Designing a nanobody against a DUF2845 domain-containing protein

The target is a DUF2845 domain-containing protein from Roseateles.

Target sequence: MPPLFRSPMHARKPCLAALAFSALLLTPSAWAFRCNSFVIDAGMAKPEVLRKCGTPSLQEQRLDRRVIRLRVPAAPNSGLPPGSTVELERERQVLIEEWVYNFGPQQFMQQLVFEDGRLVSVKDLGYGS

Starting nanobody, numbered sequentially along the chain: EVQLVESGGGVVQPGGSLRLSCAASGFTISNGDLYWYRQAAGIERELIASITALGNTVYVDSVKGRFTISRDNSENTMYLQMNSLRAEDTGLYYCASLVLVPGGGGTAEEYWGQGTLVTVSS

A model of the two together, with the target as the first chain:
């Protein structure tokens, strides 16, 4: 079960079995965003998307705080044996970048979201201009 | 032939200021996203500031309010104004860019400079 995201249908459970039987039907069409005949999928690096799709119509960025775990040498006066390591939790700011593509009034605009330069989301928006 | 070249690093006392420059040659930055990274000894390279082609900026908390990123498209140069410098700002500062290079095929390239050293010591 994917994490809690604002997934609308999984919390109630009655339709989830039907979705499981339809997994084959969801794969290619649910993920297919194309630029210049190239399929654009999650995990793609930002330079590759730029090469395939060109310059977006809108660019925004923000930082998001994340906790990461690091293994570092223990302090010399920590009371631990020499050569020991400890696990630290550190806050790191992750760059979130949003690109919007506008293909004109006869196609949906596309919102692409990158985390640290990797595509994590592609979403249809309304018709462009 | 395509290069980013940082300059303006040096030694400065705590509380001092430096202005870093990142000059691009062989391509035009005007449609590119531009970034400043910092690498302190023993630490991986970290983003500190970014400016999009449209002028949208972000800063990590450790520099917000003290550093200002800017771009001058007519000089094909990005800047980082660093004020109120602290010892923890010591490190190698890199500029980077992501641009779409014109000319047949729409090549997009990620470029990095060699870095300029900033030392903040009393």
């Amino acid at each position: 079960m994917p994490p809690l995201f604002r997934s609308p249908m999984h919390a109630r459970k009655p339709c989830l079995a039907a979705l499981a039987f339809s997994a084959l039907l969801l794969t290619p069409s649910a993920w297919a965003f194309r630029c210049n005949s190239f399929v654009i999928d999650a995990g793609m690096a930002k330079p590759e998307v730029l090469r395939k799709c060109g310059t977006p119509s809108l660019q925004e960025q923000r930082l998001d705080r994340r906790v990461i775990r690091l293994r570092v040498p223990a302090a010399p006066n920590s009371g631990l044996p020499p050569g020991s390591t400890v696990e630290l939790e550190r806050e790191r700011q992750v760059l979130i970048e949003e690109w919007v593509y506008n293909f004109g009034p006869q196609q949906f605009m596309q919102q692409l979201v990158f985390e640290d330069g990797r595509l994590v989301s592609v979403k249809d928006l309304g018709y462009g201009s | 032939e395509v290069q980013l070249v940082e300059s303006g690093g040096g030694v400065v006392q705590p509380g001092g200021s430096l202005r870093l420059s990142c000059a691009a040659s062989g391509f035009t930055i005007s449609n590119g996203d531009l970034y400043w990274y910092r690498q302190a000894a023993g630490i991986e390279r970290e983003l500190i500031a970014s400016i999009t082609a449209l002028g949208n900026t972000v800063y990590v908390d450790s520099v917000k309010g003290r550093f200002t990123i800017s771009r001058d498209n007519s000089e094909n140069t990005m800047y980082l104004q660093m004020n109120s410098l602290r010892a923890e700002d010591t490190g190698l500062y890199y500029c980077a860019s992501l641009v779409l290079v014109p000319g047949g095929g729409g090549t997009a390239e990620e470029y990095w400079g060699q870095g300029t050293l900033v030392t903040v010591s009393s």

All structures and changes in binding described here come from computer prediction, and none is measured in the lab.

1. What happens when L98V shortens a hydrophobic side chain in the binder's CDR3? Prediction: the variant comes out ahead of the starting design. Leucine lies against target K46, P47, L50 and W99, whereas valine reaches only K46 and P47, both in a helix. The smaller side chain may fit more comfortably against that helix, but the contacts alone do not explain the gain. This variant becomes the template, the best design so far, on which the next replacement is made.

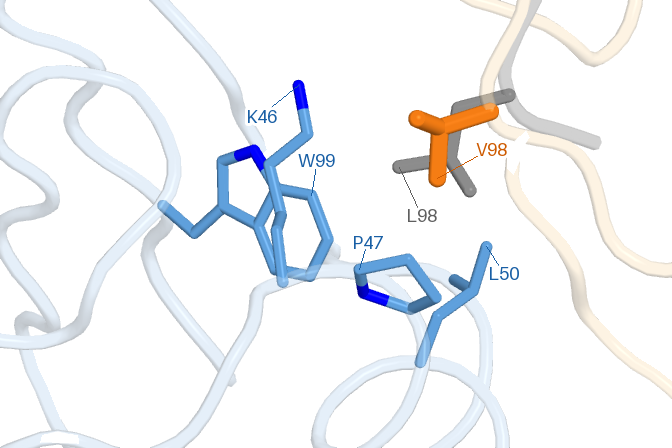
Binder replacement L98V, with the old side chain in gray, the new one in orange, and target K46, P47, L50 and W99 in blue. In every panel, a dashed line is a polar contact in that particular model; the text follows the consensus of the predictions, so the two can differ.

2. How does the opposite exchange, V58L, fare in CDR2? Prediction: modelled affinity falls. Both side chains rest on Q61, R62 and L63 in a target strand, but with leucine present, binder S50 and N56 lose their backbone hydrogen bonds to target Q61. The extra bulk probably nudges this part of the binder away from the strand. The template keeps V58.

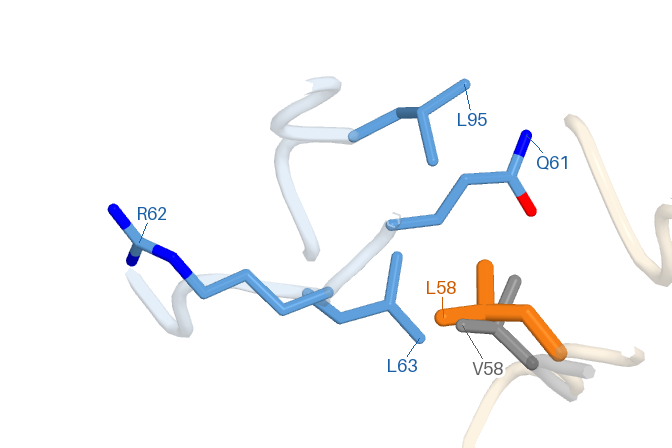
Binder replacement V58L beside target Q61, R62, L63 and L95.

3. What does D33N, which removes a negative charge from CDR1, do? Prediction: it comes out ahead of the template. The aspartate forms a salt bridge with target K46 and a hydrogen bond with Q59, but it also sits near the target's negatively charged E97. Asparagine gives up the salt bridge and rests against Q59. New packing appears elsewhere, with binder Y35, V98 and A108 meeting target E97, L50 and P47, respectively. A likely reading is that relief from the repulsion is worth more than the lost salt bridge. D33N joins the template.

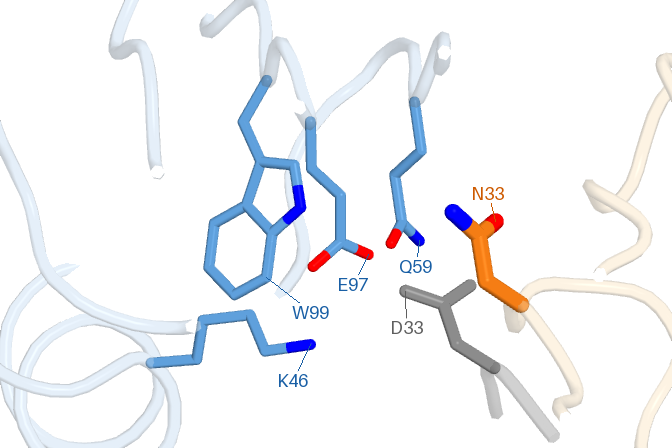
Binder replacement D33N among target K46, Q59, E97 and W99.

4. Does it matter if Y59T trades an aromatic ring in CDR2 for a small polar side chain? Prediction: the variant is about level with the template. Tyrosine only grazes target L63 and Q93, and threonine grazes L63 alone, so the ring seems to contribute little. Packing of binder N33 on target Q59 and of binder V98 on target L50 also disappears, at no evident cost. The template retains Y59.

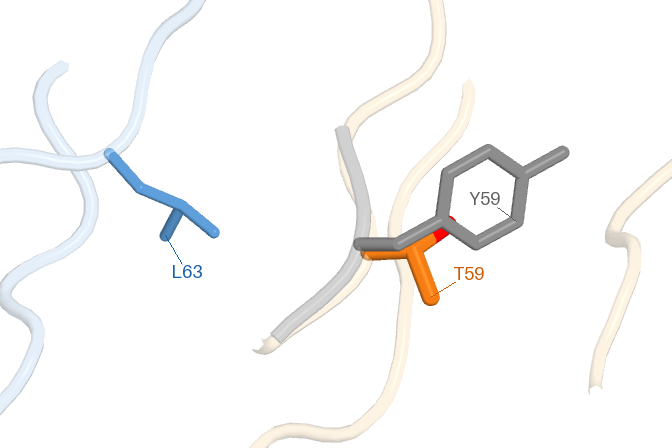
Binder replacement Y59T near target L63.

5. What if T52I and L54N are made together in CDR2? Prediction: computed affinity rises. Binder T52 lies against target E60 and Q61, and isoleucine extends that contact along the strand to Q59. At binder position 54, packing against target L58 gives way to a hydrogen bond with the backbone of Q59. Meanwhile, binder N56 loses its hydrogen bond to the backbone of target Q61, and binder N33 and V98 no longer pack against target Q59 and L50, respectively. Broader coverage of the strand, the new hydrogen bond or both could account for the gain, and this variant cannot separate them. Both replacements are carried forward.

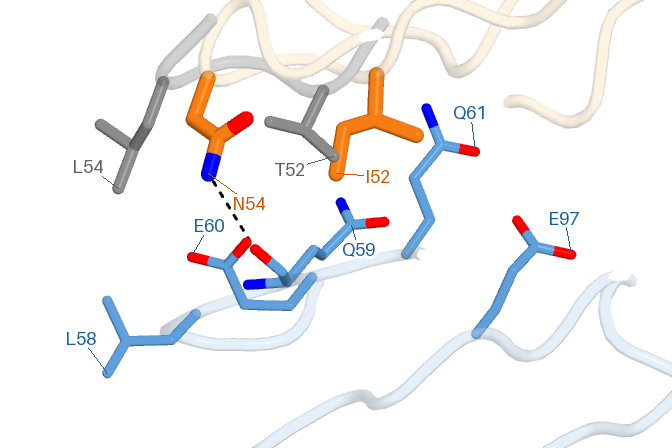
Binder replacements T52I and L54N alongside target L58, Q59, E60, Q61 and E97.

6. What follows when I52E puts a charge in place of that isoleucine? Prediction: the variant falls far behind. Isoleucine covers target Q59, E60 and Q61, but with glutamate the binder cannot be placed reliably on the target, so there are no new contacts to read. Plausibly, the replacement both sacrifices hydrophobic packing and brings a negative charge too near target E60 and E97. I52 stays in the template.

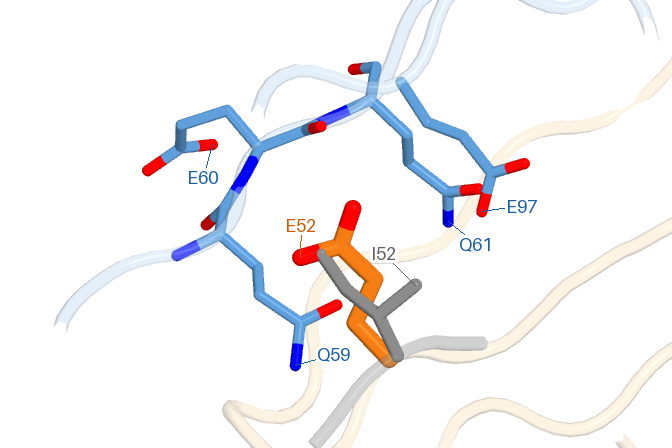
Binder replacement I52E, laid onto the earlier design's pose, with target Q59, E60, Q61 and E97.

7. How does a flexible, hydrophobic side chain do in place of the CDR2 tyrosine, as in Y59M? Prediction: expected affinity hardly moves. Methionine, like tyrosine, merely brushes target L63. Taken with the threonine variant, this suggests that binder position 59 lies at the margin of the interface, where quite different side chains serve equally well. The template is unchanged.

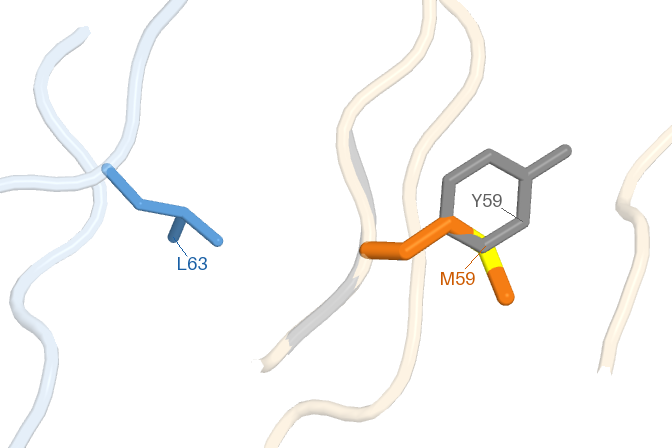
Binder replacement Y59M next to target L63.

8. What is the effect of N56T, an exchange of polar residues in CDR2? Prediction: neither design pulls ahead. Asparagine makes a hydrogen bond to target E60 and a backbone hydrogen bond to Q61, and threonine keeps only the latter. The bond to E60 therefore looks dispensable, while the backbone bond is available to either residue. The template keeps N56.

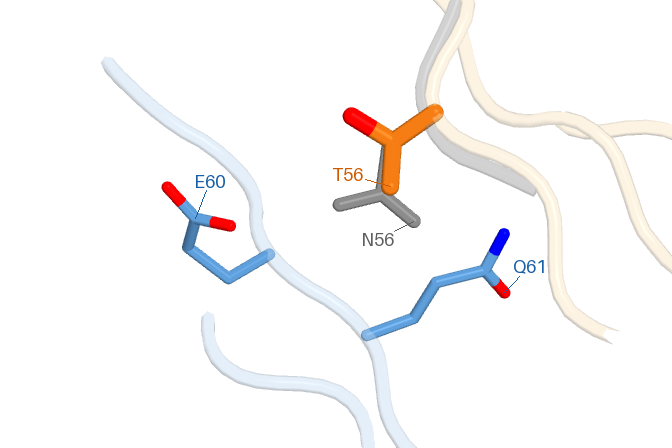
Binder replacement N56T with target E60 and Q61.

9. Does lengthening a CDR3 side chain with V99M change anything? Prediction: modelled affinity stays about the same. Valine makes only glancing contact with target L50, and methionine does no more despite its reach. Unlike its neighbour at binder position 98, this side chain appears to be little involved with the target. The replacement is not kept.

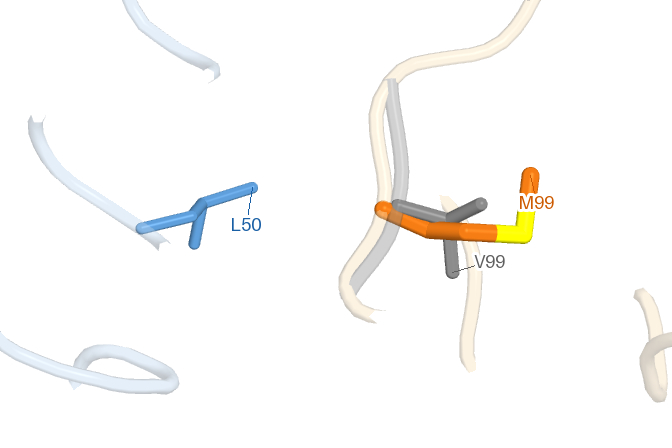
Binder replacement V99M near target L50.

10. What happens when N54Q moves an amide in CDR2 one carbon farther out? Prediction: the variant roughly ties with the template. Asparagine hydrogen bonds to the backbone of target Q59, whereas glutamine simply leans against that residue. Either the packing makes up for the bond, or the bond is worth little, as is common where water can offer a substitute. N54 remains.

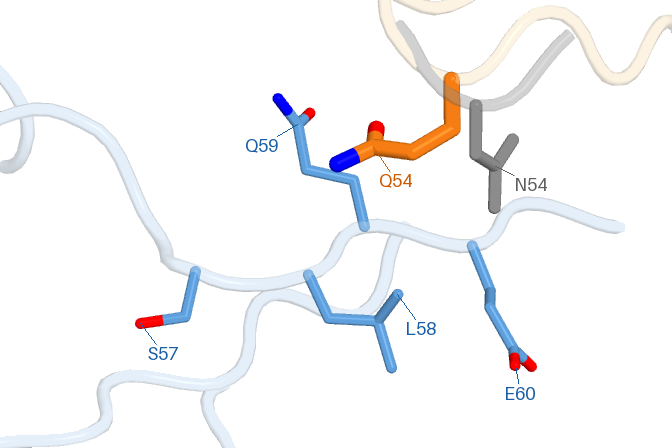
Binder replacement N54Q beside target S57, L58, Q59 and E60.

11. How does the binder respond to V58D, which puts an acid of similar size in place of the CDR2 valine? Prediction: computed affinity falls sharply. Valine sits on target Q61, R62 and L63, while the aspartate variant yields no trustworthy arrangement of the complex. Burying a charge against L63 and the nonpolar stems of its neighbours is probably costly, and the positive charge of R62 apparently does not compensate. Since leucine also comes out behind, both size and hydrophobicity seem to matter here. The template holds on to V58.

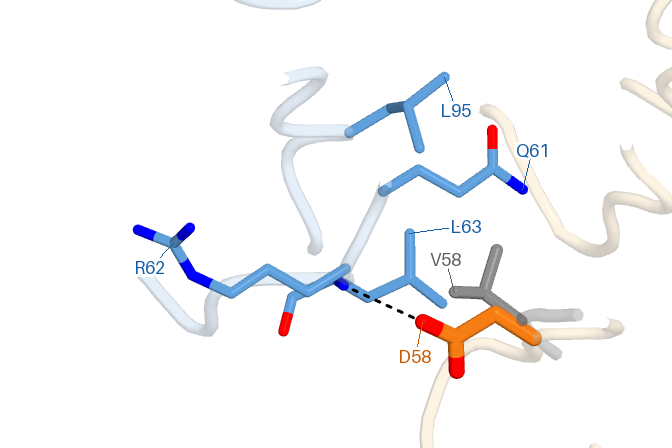
Binder replacement V58D with target Q61, R62, L63 and L95.

12. What comes of adding a hydroxyl group to CDR2 through A53S? Prediction: there is no appreciable change. Alanine scarcely reaches target Q59, and serine forms a hydrogen bond with it. A new bond need not bring a net gain, perhaps because both partners must shed water to make it. The template keeps A53.

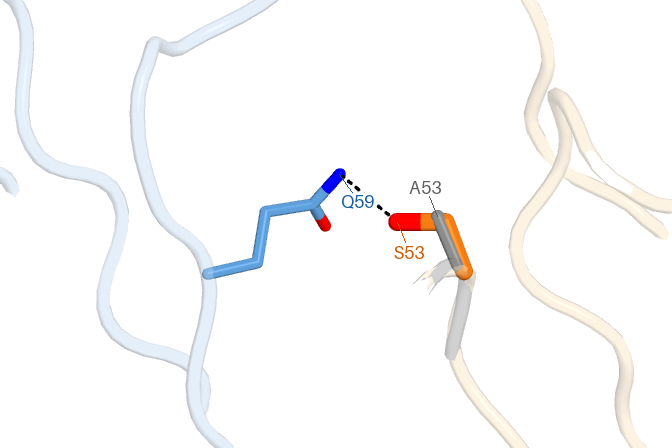
Binder replacement A53S next to target Q59.

13. What about pairing N33W in CDR1 with N54S in CDR2? Prediction: the pair comes out about even with the template. Tryptophan preserves the hydrogen bond that binder N33 makes to target Q59 and adds packing against target L50, P56, Q59 and W99. Serine loses the bond from binder N54 to the Q59 backbone and finds no lasting contact of its own. A gain and a loss might cancel, or each replacement might matter little, and this variant alone cannot say which. Neither is carried forward.

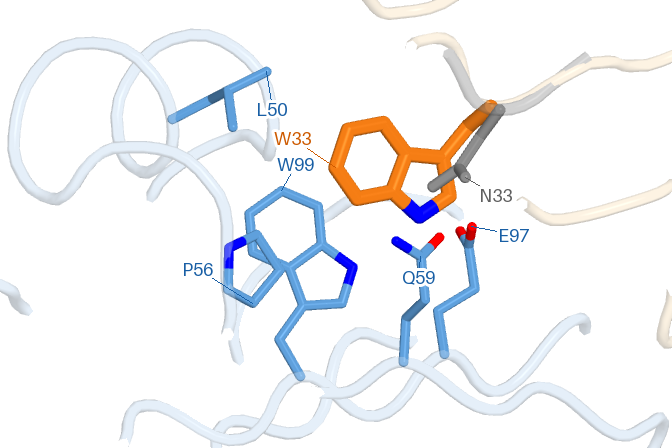
Binder replacement N33W, from the paired variant, among target L50, P56, Q59, E97 and W99.

14. What comes of removing a hydroxyl group from CDR2 through S50A? Prediction: the variant ends up far behind the template. Serine holds target Q61 through both a backbone hydrogen bond and a side-chain one. With alanine, no dependable binding geometry emerges. Because alanine lacks only the hydroxyl, that group's bond to Q61 probably helps to fix CDR2 against the target strand. S50 is retained.

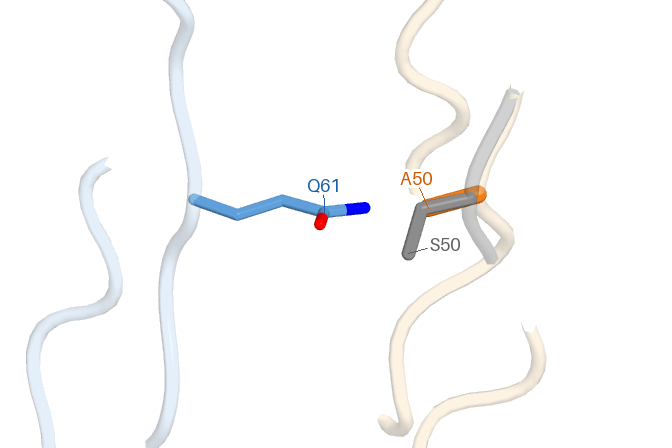
Binder replacement S50A, laid onto the earlier design's pose, with target Q61.

15. How does N33W fare on its own, with binder N54 left in place? Prediction: expected affinity is essentially unchanged. Tryptophan again keeps the hydrogen bond to target Q59 and spreads over L50, P56, Q59 and W99, and binder N54 gains a hydrogen bond to target E60. This argues against N54S having masked a benefit in the paired variant. There is room for a large ring here, though the contacts do not explain why filling it brings no gain. The template keeps N33.

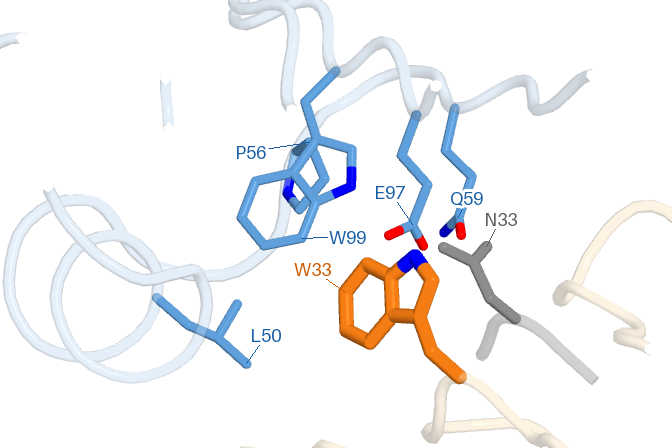
Binder replacement N33W alone, with target L50, P56, Q59, E97 and W99.

The best design overall is variant 5, which carries D33N, T52I, L54N and L98V. It comes out far ahead of the starting nanobody in the prediction, and its interface is modelled with confidence.

Final sequence: EVQLVESGGGVVQPGGSLRLSCAASGFTISNGNLYWYRQAAGIERELIASIIANGNTVYVDSVKGRFTISRDNSENTMYLQMNSLRAEDTGLYYCASVVLVPGGGGTAEEYWGQGTLVTVSS

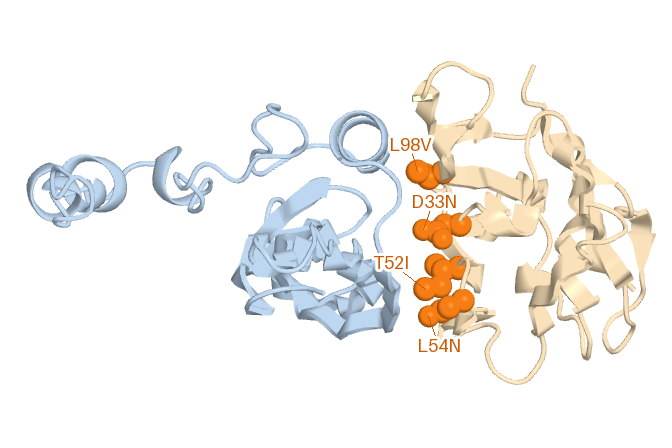
The whole final complex, with the target in pale blue, the binder in pale orange and the side chains that differ from the start as orange spheres.

What, then, does this target want from a binder? The predictions favor a CDR2 fitted closely to the target strand from Q59 to L63. That means a serine at binder position 50 to hydrogen bond with target Q61, a compact hydrophobic valine at 58, and an uncharged side chain at 52, where isoleucine does well in combination with N54. They also favor a neutral hydrogen-bonding residue over aspartate at binder position 33, near target E97, and valine over leucine at 98, against the target helix.

Other contacts support the modelled interface, though no variant tests them. Binder Y35 hydrogen bonds to target K46 and E97, and binder D61 and E109 form salt bridges with target R65 and R51, respectively. Binder L47 rests on target L95, while binder L100 and A108 cover target L50.

The replacements tried at binder positions 53, 56, 59 and 99 make little difference, as do the alternatives tried for N33 and N54, even when they add contacts. What the predictions disfavor is extra bulk at binder position 58 and, far more strongly, an acid at 52 or 58 or the loss of the S50 hydroxyl.